Engineer: A glutamate in a loop of our target, the YcfA-like protein from Moorella thermoacetica, pairs with lysines of the nanobody at an otherwise largely hydrophobic site.

The target sequence is: MSIFLVISGQEVVRALQKGGFVKVSQKGSHVKLRKSEENIRTVIVPLHEELAPGTLKSILRQSGLTVKELKNLLNC

The starting nanobody is: QLQLVESGGGLVQAGGSMRLSCAASRNIFNYAFGWHRQAPGKQRELVAKIGLIRAKYADSVKGRFTISRDNTKNTVYLQMNSLKVEDTAVYYCAALNLLTINLYWGQGTQVTVSS

Backbone model:
Amino acid sequence: MSIFLVISGQEVVRALQKGGFVKVSQKGSHVKLRKSEENIRTVIVPLHEELAPGTLKSILRQSGLTVKELKNLLNC
Amino acid sequence: QLQLVESGGGLVQAGGSMRLSCAASRNIFNYAFGWHRQAPGKQRELVAKIGLIRAKYADSVKGRFTISRDNTKNTVYLQMNSLKVEDTAVYYCAALNLLTINLYWGQGTQVTVSS
């Protein structure tokens, strides 16, 4: 079954940066971003051309973004 | 539980057009969607998919088919133009919950393209 997201790791990194995350390191094809508010949030994003659904689920959980918030940031 | 109901299928001559609809029973905001098809004796194949911001198509339908979504109507569409006999199949709507990774299927709608 190939119903997967049409979204890349680089698009997610840009959206996270617009949401206040800062790139803190990159190890191979994985980018680590961090945002400090009340709590420190760290998100790891693989730079794949098309992210798997489970990967996006993990990114949403790590970032604390809702789907709506991510979509809004992707459209900036 | 998400329920999906396809409509709009039927008989059409080659070169013609047809629009399929996939009505969802709940708000679709947290879902990605795809249209799949299955011809007799063949495996089900992805035709088109749409995520949050972009769509992607199988090579066999590029330039002829367009997937779209209307979140306010909880509906996903497949516009099929320049239809070929080879497009004859049962077309299925599929939805993926982006938060749970659960996959849901509609019952399918038959599209028959006659020469």

Analyst: Every structure and binding outcome here is computed rather than measured. Numbering runs sequentially along each chain, with no antibody scheme. Each round starts from the best design so far, the reference.

Engineer: The first replacement is Ala94→Met in the binder's CDR3, where alanine grazes target Ile3. In which direction does it push predicted binding?

Analyst: Upward, and it becomes the reference. Met94 has no lasting target contact, but binder Lys49 gains a hydrogen bond to the backbone of target Phe4, and binder Leu52 reaches target Leu74. The benefit may be indirect.

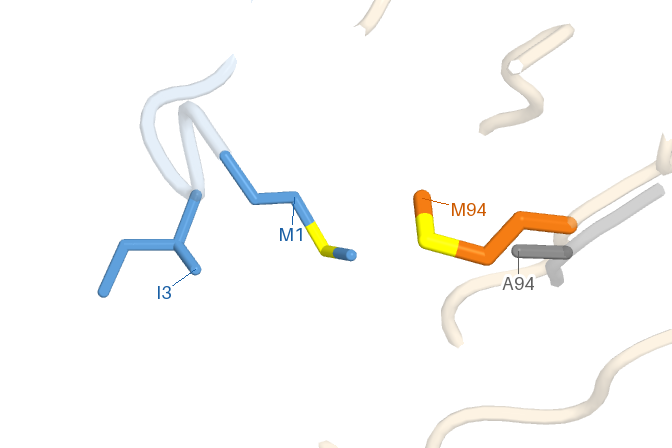
Ala94→Met near target Met1 and Ile3, with the old side chain gray, the new one orange and target residues blue. Each close-up shows one of several predicted models, with close polar atoms joined by dashes; the text counts only contacts that most of the models share.

Engineer: In CDR2, Leu52 rests against target Val67, Lys71 and Leu74; in CDR3, Leu96 meets target Pro53. Does Leu52→Ile/Leu96→Ala make the association less stable?

Analyst: Yes, it is predicted to be far less stable, with no reliable pose, so both leucines stay. Altered branching at 52 or lost bulk at 96 could spoil the packing; this round cannot separate them.

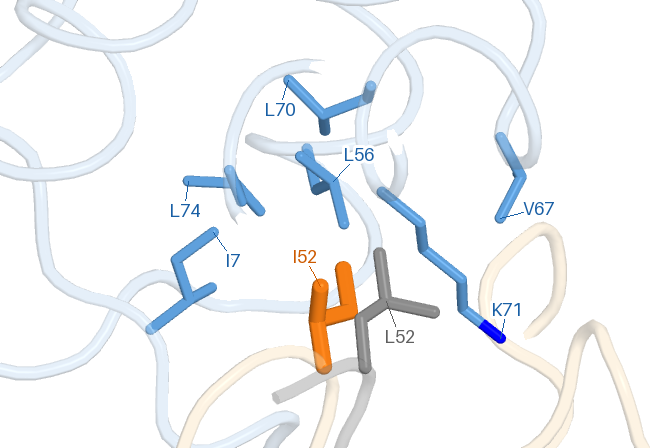
Leu52→Ile among target Ile7, Leu56, Val67, Leu70, Lys71 and Leu74.

Engineer: Arg54 in CDR2 lies against target Val6 and forms a salt bridge with target Glu11. Quick check on Arg54→Gln: gain, loss, or wash?

Analyst: A large predicted loss, so arginine stays. No convincing complex emerges. Glutamine is shorter and neutral, which suggests that the charge pairing matters.

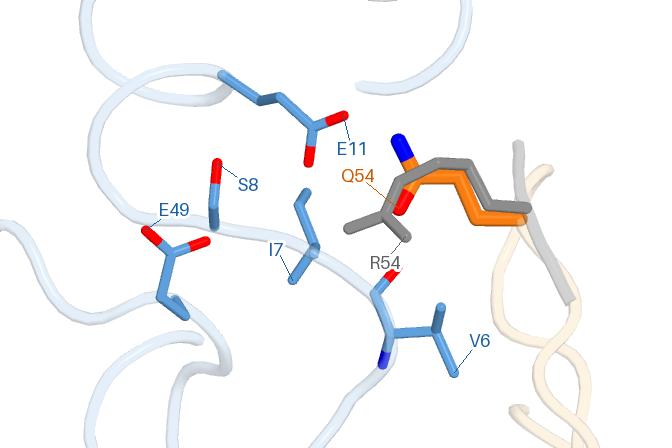
Arg54→Gln laid onto the reference's pose, near target Val6, Ile7, Ser8 and Glu11.

Engineer: Asn30 in CDR1 touches target Val67. Does Asn30→Asp enhance binding?

Analyst: No, predicted binding is essentially unaltered, and the reference keeps asparagine. The similarly sized aspartate still touches target Val67, apparently with little consequence from its charge.

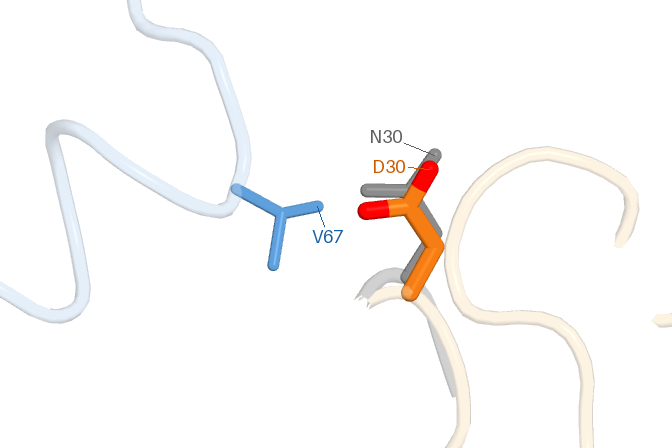
Asn30→Asp beside target Val67.

Engineer: Lys49 in CDR2 hydrogen-bonds to the target's Phe4 backbone, contacts its Val6 and forms a salt bridge with its Glu50. Which way does Lys49→Asn push binding?

Analyst: Sharply downward in the prediction, so lysine stays. Asn49 only skims target Ser2, Ile3, Phe4 and Val6. Binder Leu52 loses target Val67 and Lys71, and binder Arg69 approaches the like-charged Lys71, although binder Leu103 gains target Ile3. Asparagine probably lacks the reach and charge to hold this stretch.

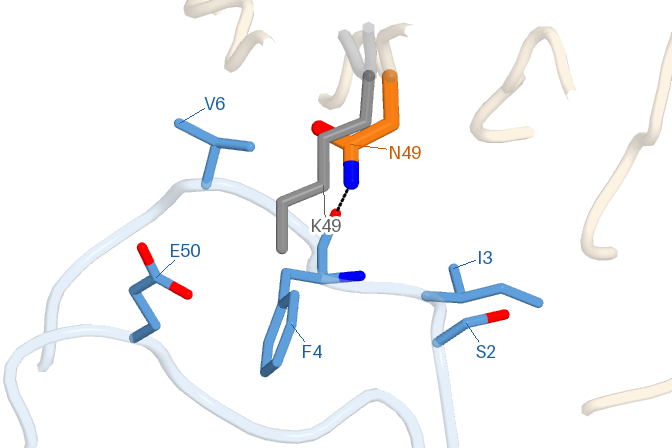
Lys49→Asn with target Ser2, Ile3, Phe4, Val6 and Glu50.

Engineer: In the reference, Phe29 of CDR1 only brushes target Val67. Does Phe29→Ile destabilize the association?

Analyst: No, the modelled association becomes more stable, and Ile29 joins the reference. It settles against target Lys68, whose hydrocarbon stem may suit a compact aliphatic side chain better than a ring.

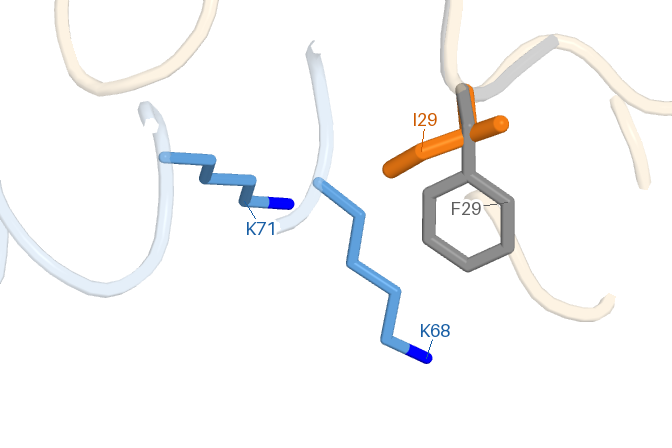
Phe29→Ile beside target Lys68 and Lys71.

Engineer: Binder Lys49 now contacts target Met1 and Val6, bonds to the target's Ser2 and Phe4 backbone, and pairs with its Glu50. Gly51, also in CDR2, grazes target Val6. Is Lys49→Val/Gly51→Met a gain, loss, or wash?

Analyst: A heavy predicted loss, and neither is kept. There is no dependable pose. Valine cannot make lysine's polar contacts, and methionine might crowd the space at 51, so either could be responsible.

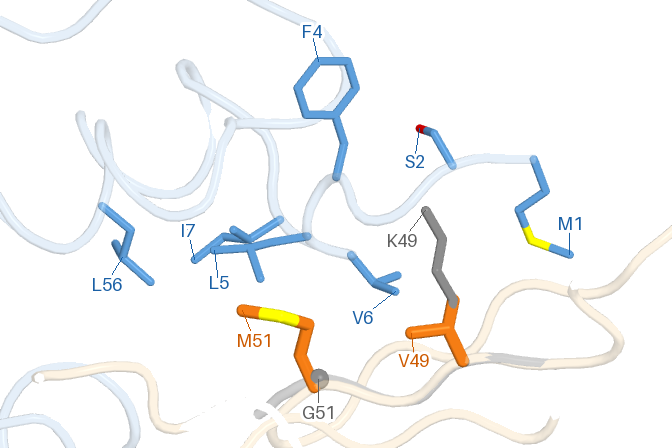
Lys49→Val/Gly51→Met laid onto the reference's pose, near target Met1, Ser2, Phe4, Leu5 and Val6.

Engineer: Tyr57 in CDR2 hardly reaches target Met1, while binder Leu96 sits on target Pro53. Does Tyr57→Met/Leu96→Ile enhance binding?

Analyst: Yes, it enhances predicted binding, and both enter the reference. Met57 and Ile96 keep much the same contacts as their predecessors, while framework Leu46 gains target Ile3. A subtle change in fit is plausible, but neither replacement can be credited alone.

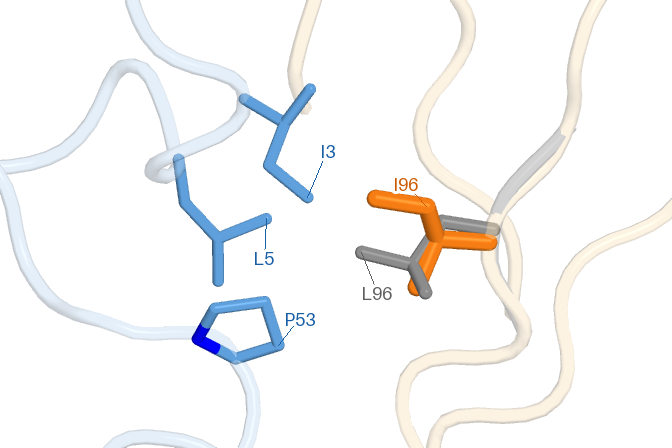
Leu96→Ile with target Ile3, Leu5 and Pro53.

Engineer: Lys49→Thr replaces the binder lysine that links the target's N-terminal backbone and Glu50. In which direction does binding move?

Analyst: Far downward, as computed, so the reference stands. Thr49 contacts only target Ile3. Binder Arg54 gains a hydrogen bond to the target's Val6 backbone, and binder Met94 and Ile101 reach target Ile3 and Gly54 respectively, while binder Leu52 loses target Lys71. The additions apparently cannot offset lysine's missing polar contacts.

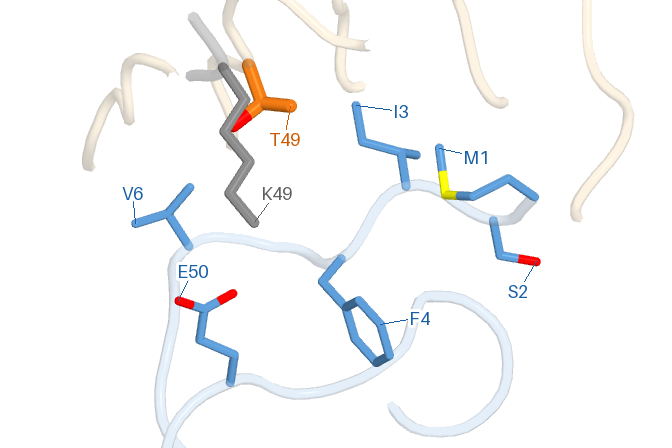
Lys49→Thr with target Met1, Ser2, Ile3, Phe4, Val6 and Glu50.

Engineer: Binder Ile29 leans on target Lys68. Does Ile29→Leu make the association less stable?

Analyst: No, predicted stability is about the same, and isoleucine stays. Leucine only brushes target Val67 and Lys71, so the contact with target Lys68 seems dispensable. The earlier gain may owe more to replacing the ring with a smaller side chain.

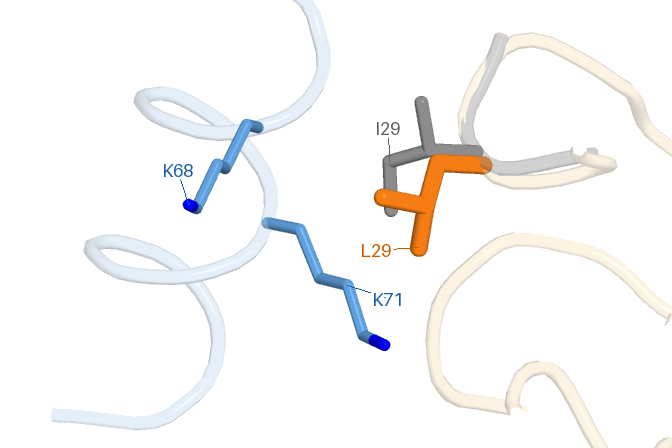
Ile29→Leu beside target Lys68 and Lys71.

Engineer: Binder Leu52 lies on the target helix bearing Val67, Lys71 and Leu74, and its CDR2 neighbor Ile53 also meets that Leu74. Leu52→Gln/Ile53→Met: gain, loss, or wash?

Analyst: A large predicted loss with no trustworthy pose, so both are dropped. Placing a polar amide against that hydrophobic patch could be costly, though the methionine may contribute too.

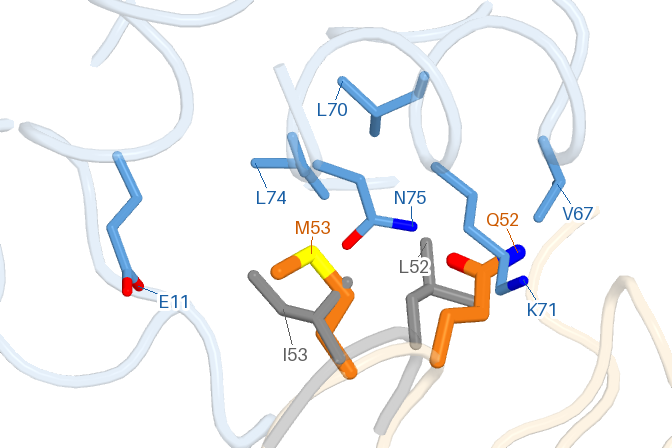
Leu52→Gln/Ile53→Met laid onto the reference's pose, near target Val67, Leu70, Lys71, Leu74 and Asn75.

Engineer: Lys49→Tyr puts an aromatic residue where the binder's lysine engages target Met1, Ser2, Phe4, Val6 and Glu50. Does it enhance binding?

Analyst: No, it greatly reduces predicted binding and is not kept. Tyrosine lies along target Phe4, Leu5 and Val6, hydrogen-bonding to the Phe4 backbone and to Glu50. The same contacts appear elsewhere as with threonine, but binder Leu46, Leu52 and Lys56 lose target Ile3, Lys71 and Met1 respectively. Reach and hydrogen bonding seem insufficient without the positive charge.

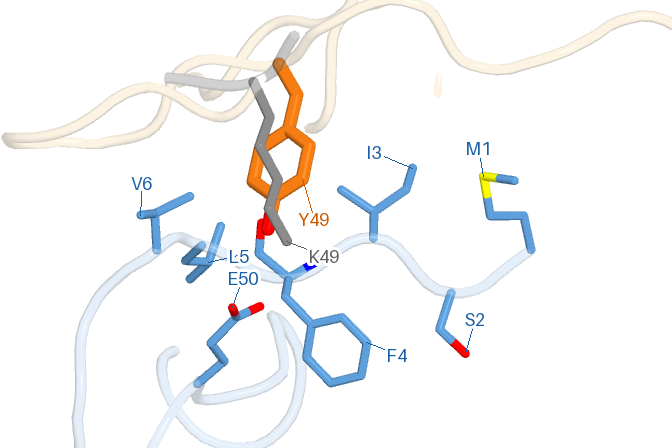
Lys49→Tyr with target Met1 through Val6 and Glu50.

Engineer: Binder Arg54 touches target Val6 and pairs with target Glu11. Which way does Arg54→Leu push binding?

Analyst: Steeply downward in the prediction, with no reliable placement of the binder, so arginine stays. Both polar and hydrophobic neutral substitutes fare badly, pointing to a need for arginine's long, charged side chain.

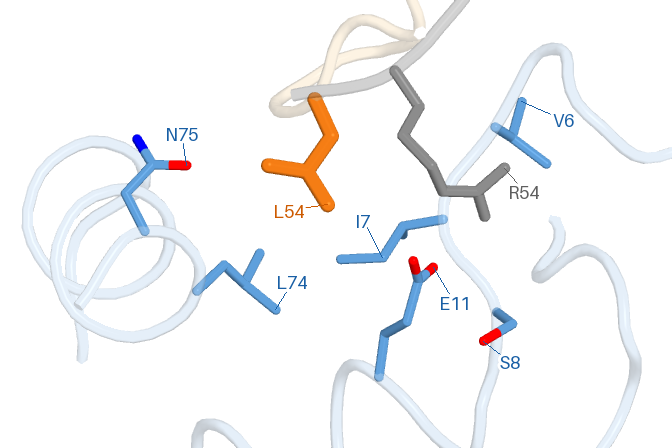
Arg54→Leu near target Val6, Ile7, Ser8, Glu11, Leu74 and Asn75.

Engineer: Ala55 in CDR2 makes glancing contact with target Val6. Does Ala55→Tyr destabilize the association?

Analyst: No, computed stability hardly changes, and alanine stays. Tyrosine also just grazes target Val6, so its bulk seems to add little. Binder Leu46 loses target Ile3, and binder Lys56 loses target Met1 and Val6, without evident cost.

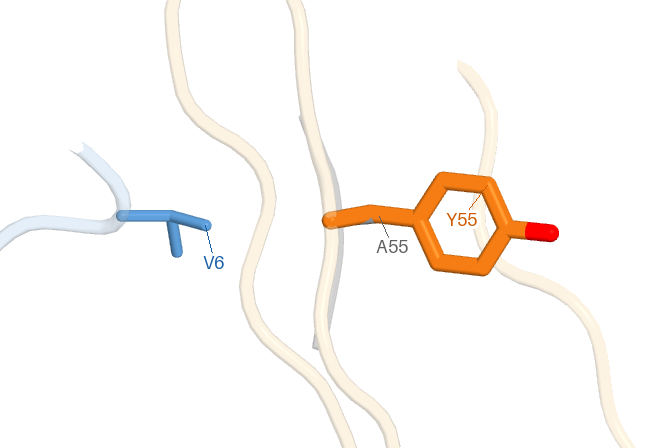
Ala55→Tyr beside target Val6.

Engineer: Binder Asn30 contacts target Val67, and binder Ile96 contacts target Pro53. Quick check on Asn30→Trp/Ile96→Leu: gain, loss, or wash?

Analyst: A large predicted loss, and the reference stands. No credible pose emerges. Earlier references accommodate Leu96, which makes crowding by tryptophan a reasonable guess, but the effects are not isolated.

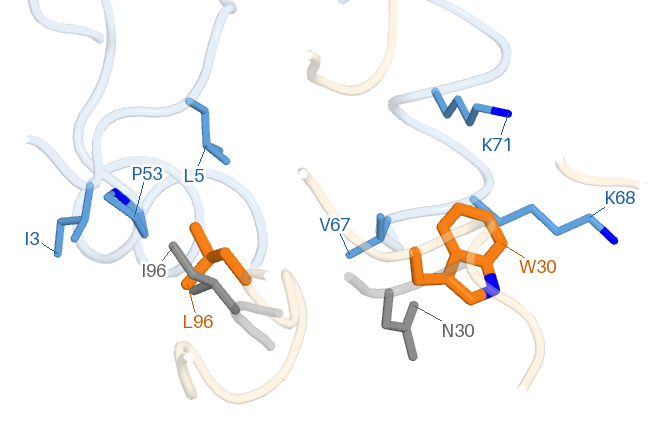
Asn30→Trp/Ile96→Leu with target Ile3, Leu5, Pro53, Val67, Lys68 and Lys71.

Engineer: Binder Ile53 rests on target Leu74. Does Ile53→Gln enhance binding?

Analyst: No, expected binding is about the same, so isoleucine stays. Glutamine keeps that contact and adds a hydrogen bond to target Asn75, which may only repay the cost of taking its amide out of water.

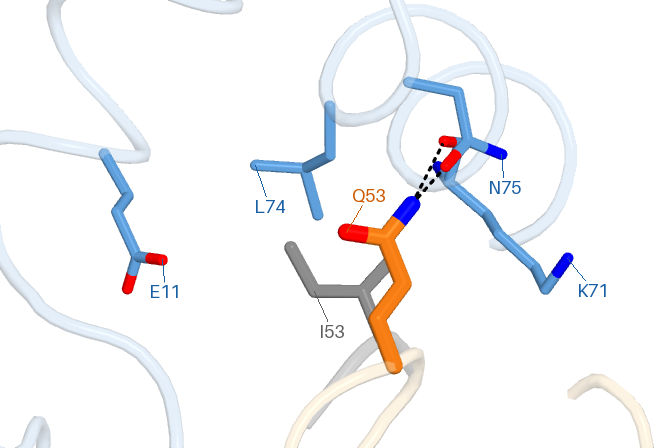
Ile53→Gln with target Glu11, Lys71, Leu74 and Asn75.

Engineer: Ile96→Phe enlarges the CDR3 side chain lying against target Pro53. In which direction does it push binding?

Analyst: Downward, by the prediction, and Ile96 stays. Phenylalanine still meets target Pro53, so the contacts alone do not explain the decline. The rigid ring may fit less comfortably.

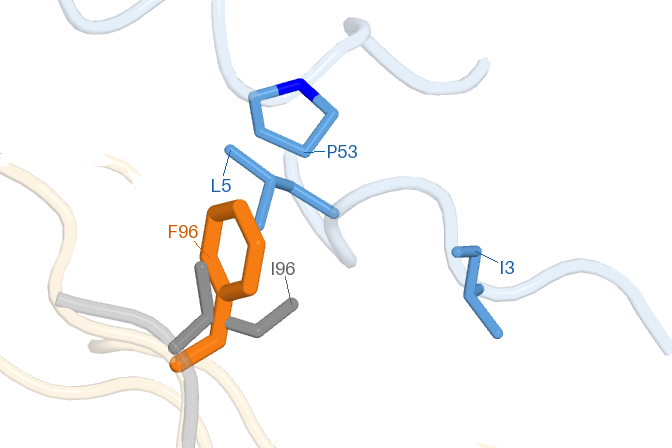
Ile96→Phe with target Ile3, Leu5 and Pro53.

Engineer: Lys49→Asp reverses the charge of the binder residue that holds the target's Ser2 and Phe4 backbone and pairs with its Glu50. Does the association become less stable?

Analyst: Yes, far less stable in the prediction, so lysine stays. Aspartate merely skims target Ile3, Phe4 and Val6. Binder Leu46, Leu52 and Lys56 lose the same contacts as with Tyr49, though binder Ile101 gains target Gly54. The short acid cannot form the salt bridge and may repel target Glu50.

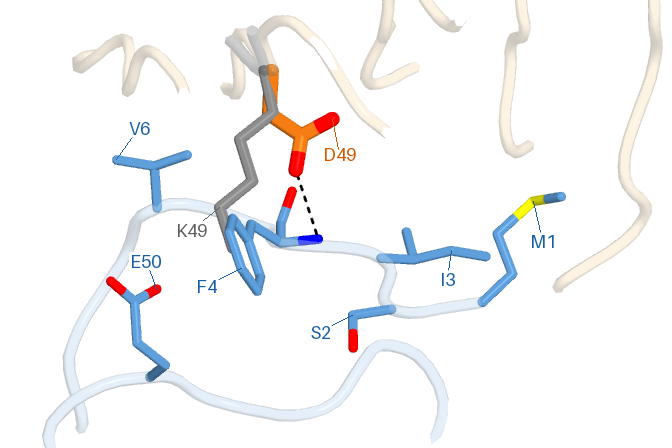
Lys49→Asp with target Met1, Ser2, Ile3, Phe4, Val6 and Glu50.

Engineer: Which design is best overall?

Analyst: The one carrying Phe29→Ile/Tyr57→Met/Ala94→Met/Leu96→Ile. It is predicted to bind far better than the start, with a confidently modelled interface.

Its sequence is: QLQLVESGGGLVQAGGSMRLSCAASRNIINYAFGWHRQAPGKQRELVAKIGLIRAKMADSVKGRFTISRDNTKNTVYLQMNSLKVEDTAVYYCMAINLLTINLYWGQGTQVTVSS

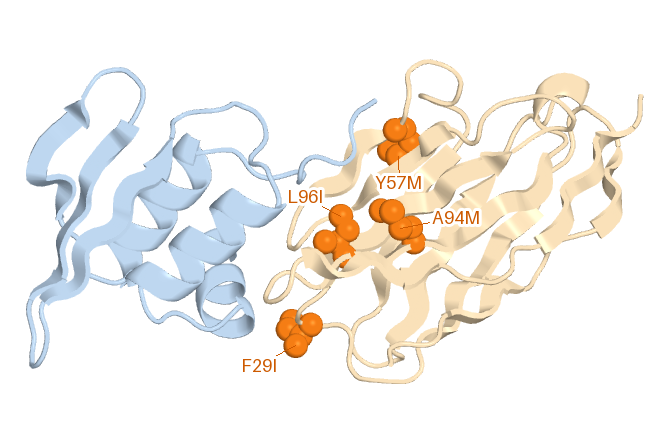
The final complex, with the target pale blue, the binder pale orange and side chains that differ from the start as orange spheres.

Engineer: What does this target want from a binder?

Analyst: The predictions favor long, positive side chains in CDR2. Binder Lys49 ties the target's N-terminal backbone to its Glu50, and binder Arg54 pairs with target Glu11. Every replacement tried at either position brings a large predicted loss. Binder Lys56 also pairs with target Glu50, though its importance is untested.

Around those charges, they favor medium-sized aliphatic residues: binder Leu52 against target Val67, Lys71 and Leu74, binder Ile96 against target Pro53, and isoleucine or leucine at binder position 29. The binder's Leu98, Leu99 and Ile101, never varied, complete the hydrophobic surface. Its Met94 appears to help indirectly, and its Met57 is supported only together with Ile96.

The binder tolerates Asp30, Gln53 or Tyr55 without predicted benefit. The predictions argue against removing the charge at 49 or 54, even in exchange for new contacts, and against phenylalanine at 96. On the weaker evidence of paired replacements, they also discourage disturbing Leu52, enlarging Gly51, shrinking position 96 to alanine or putting tryptophan at 30.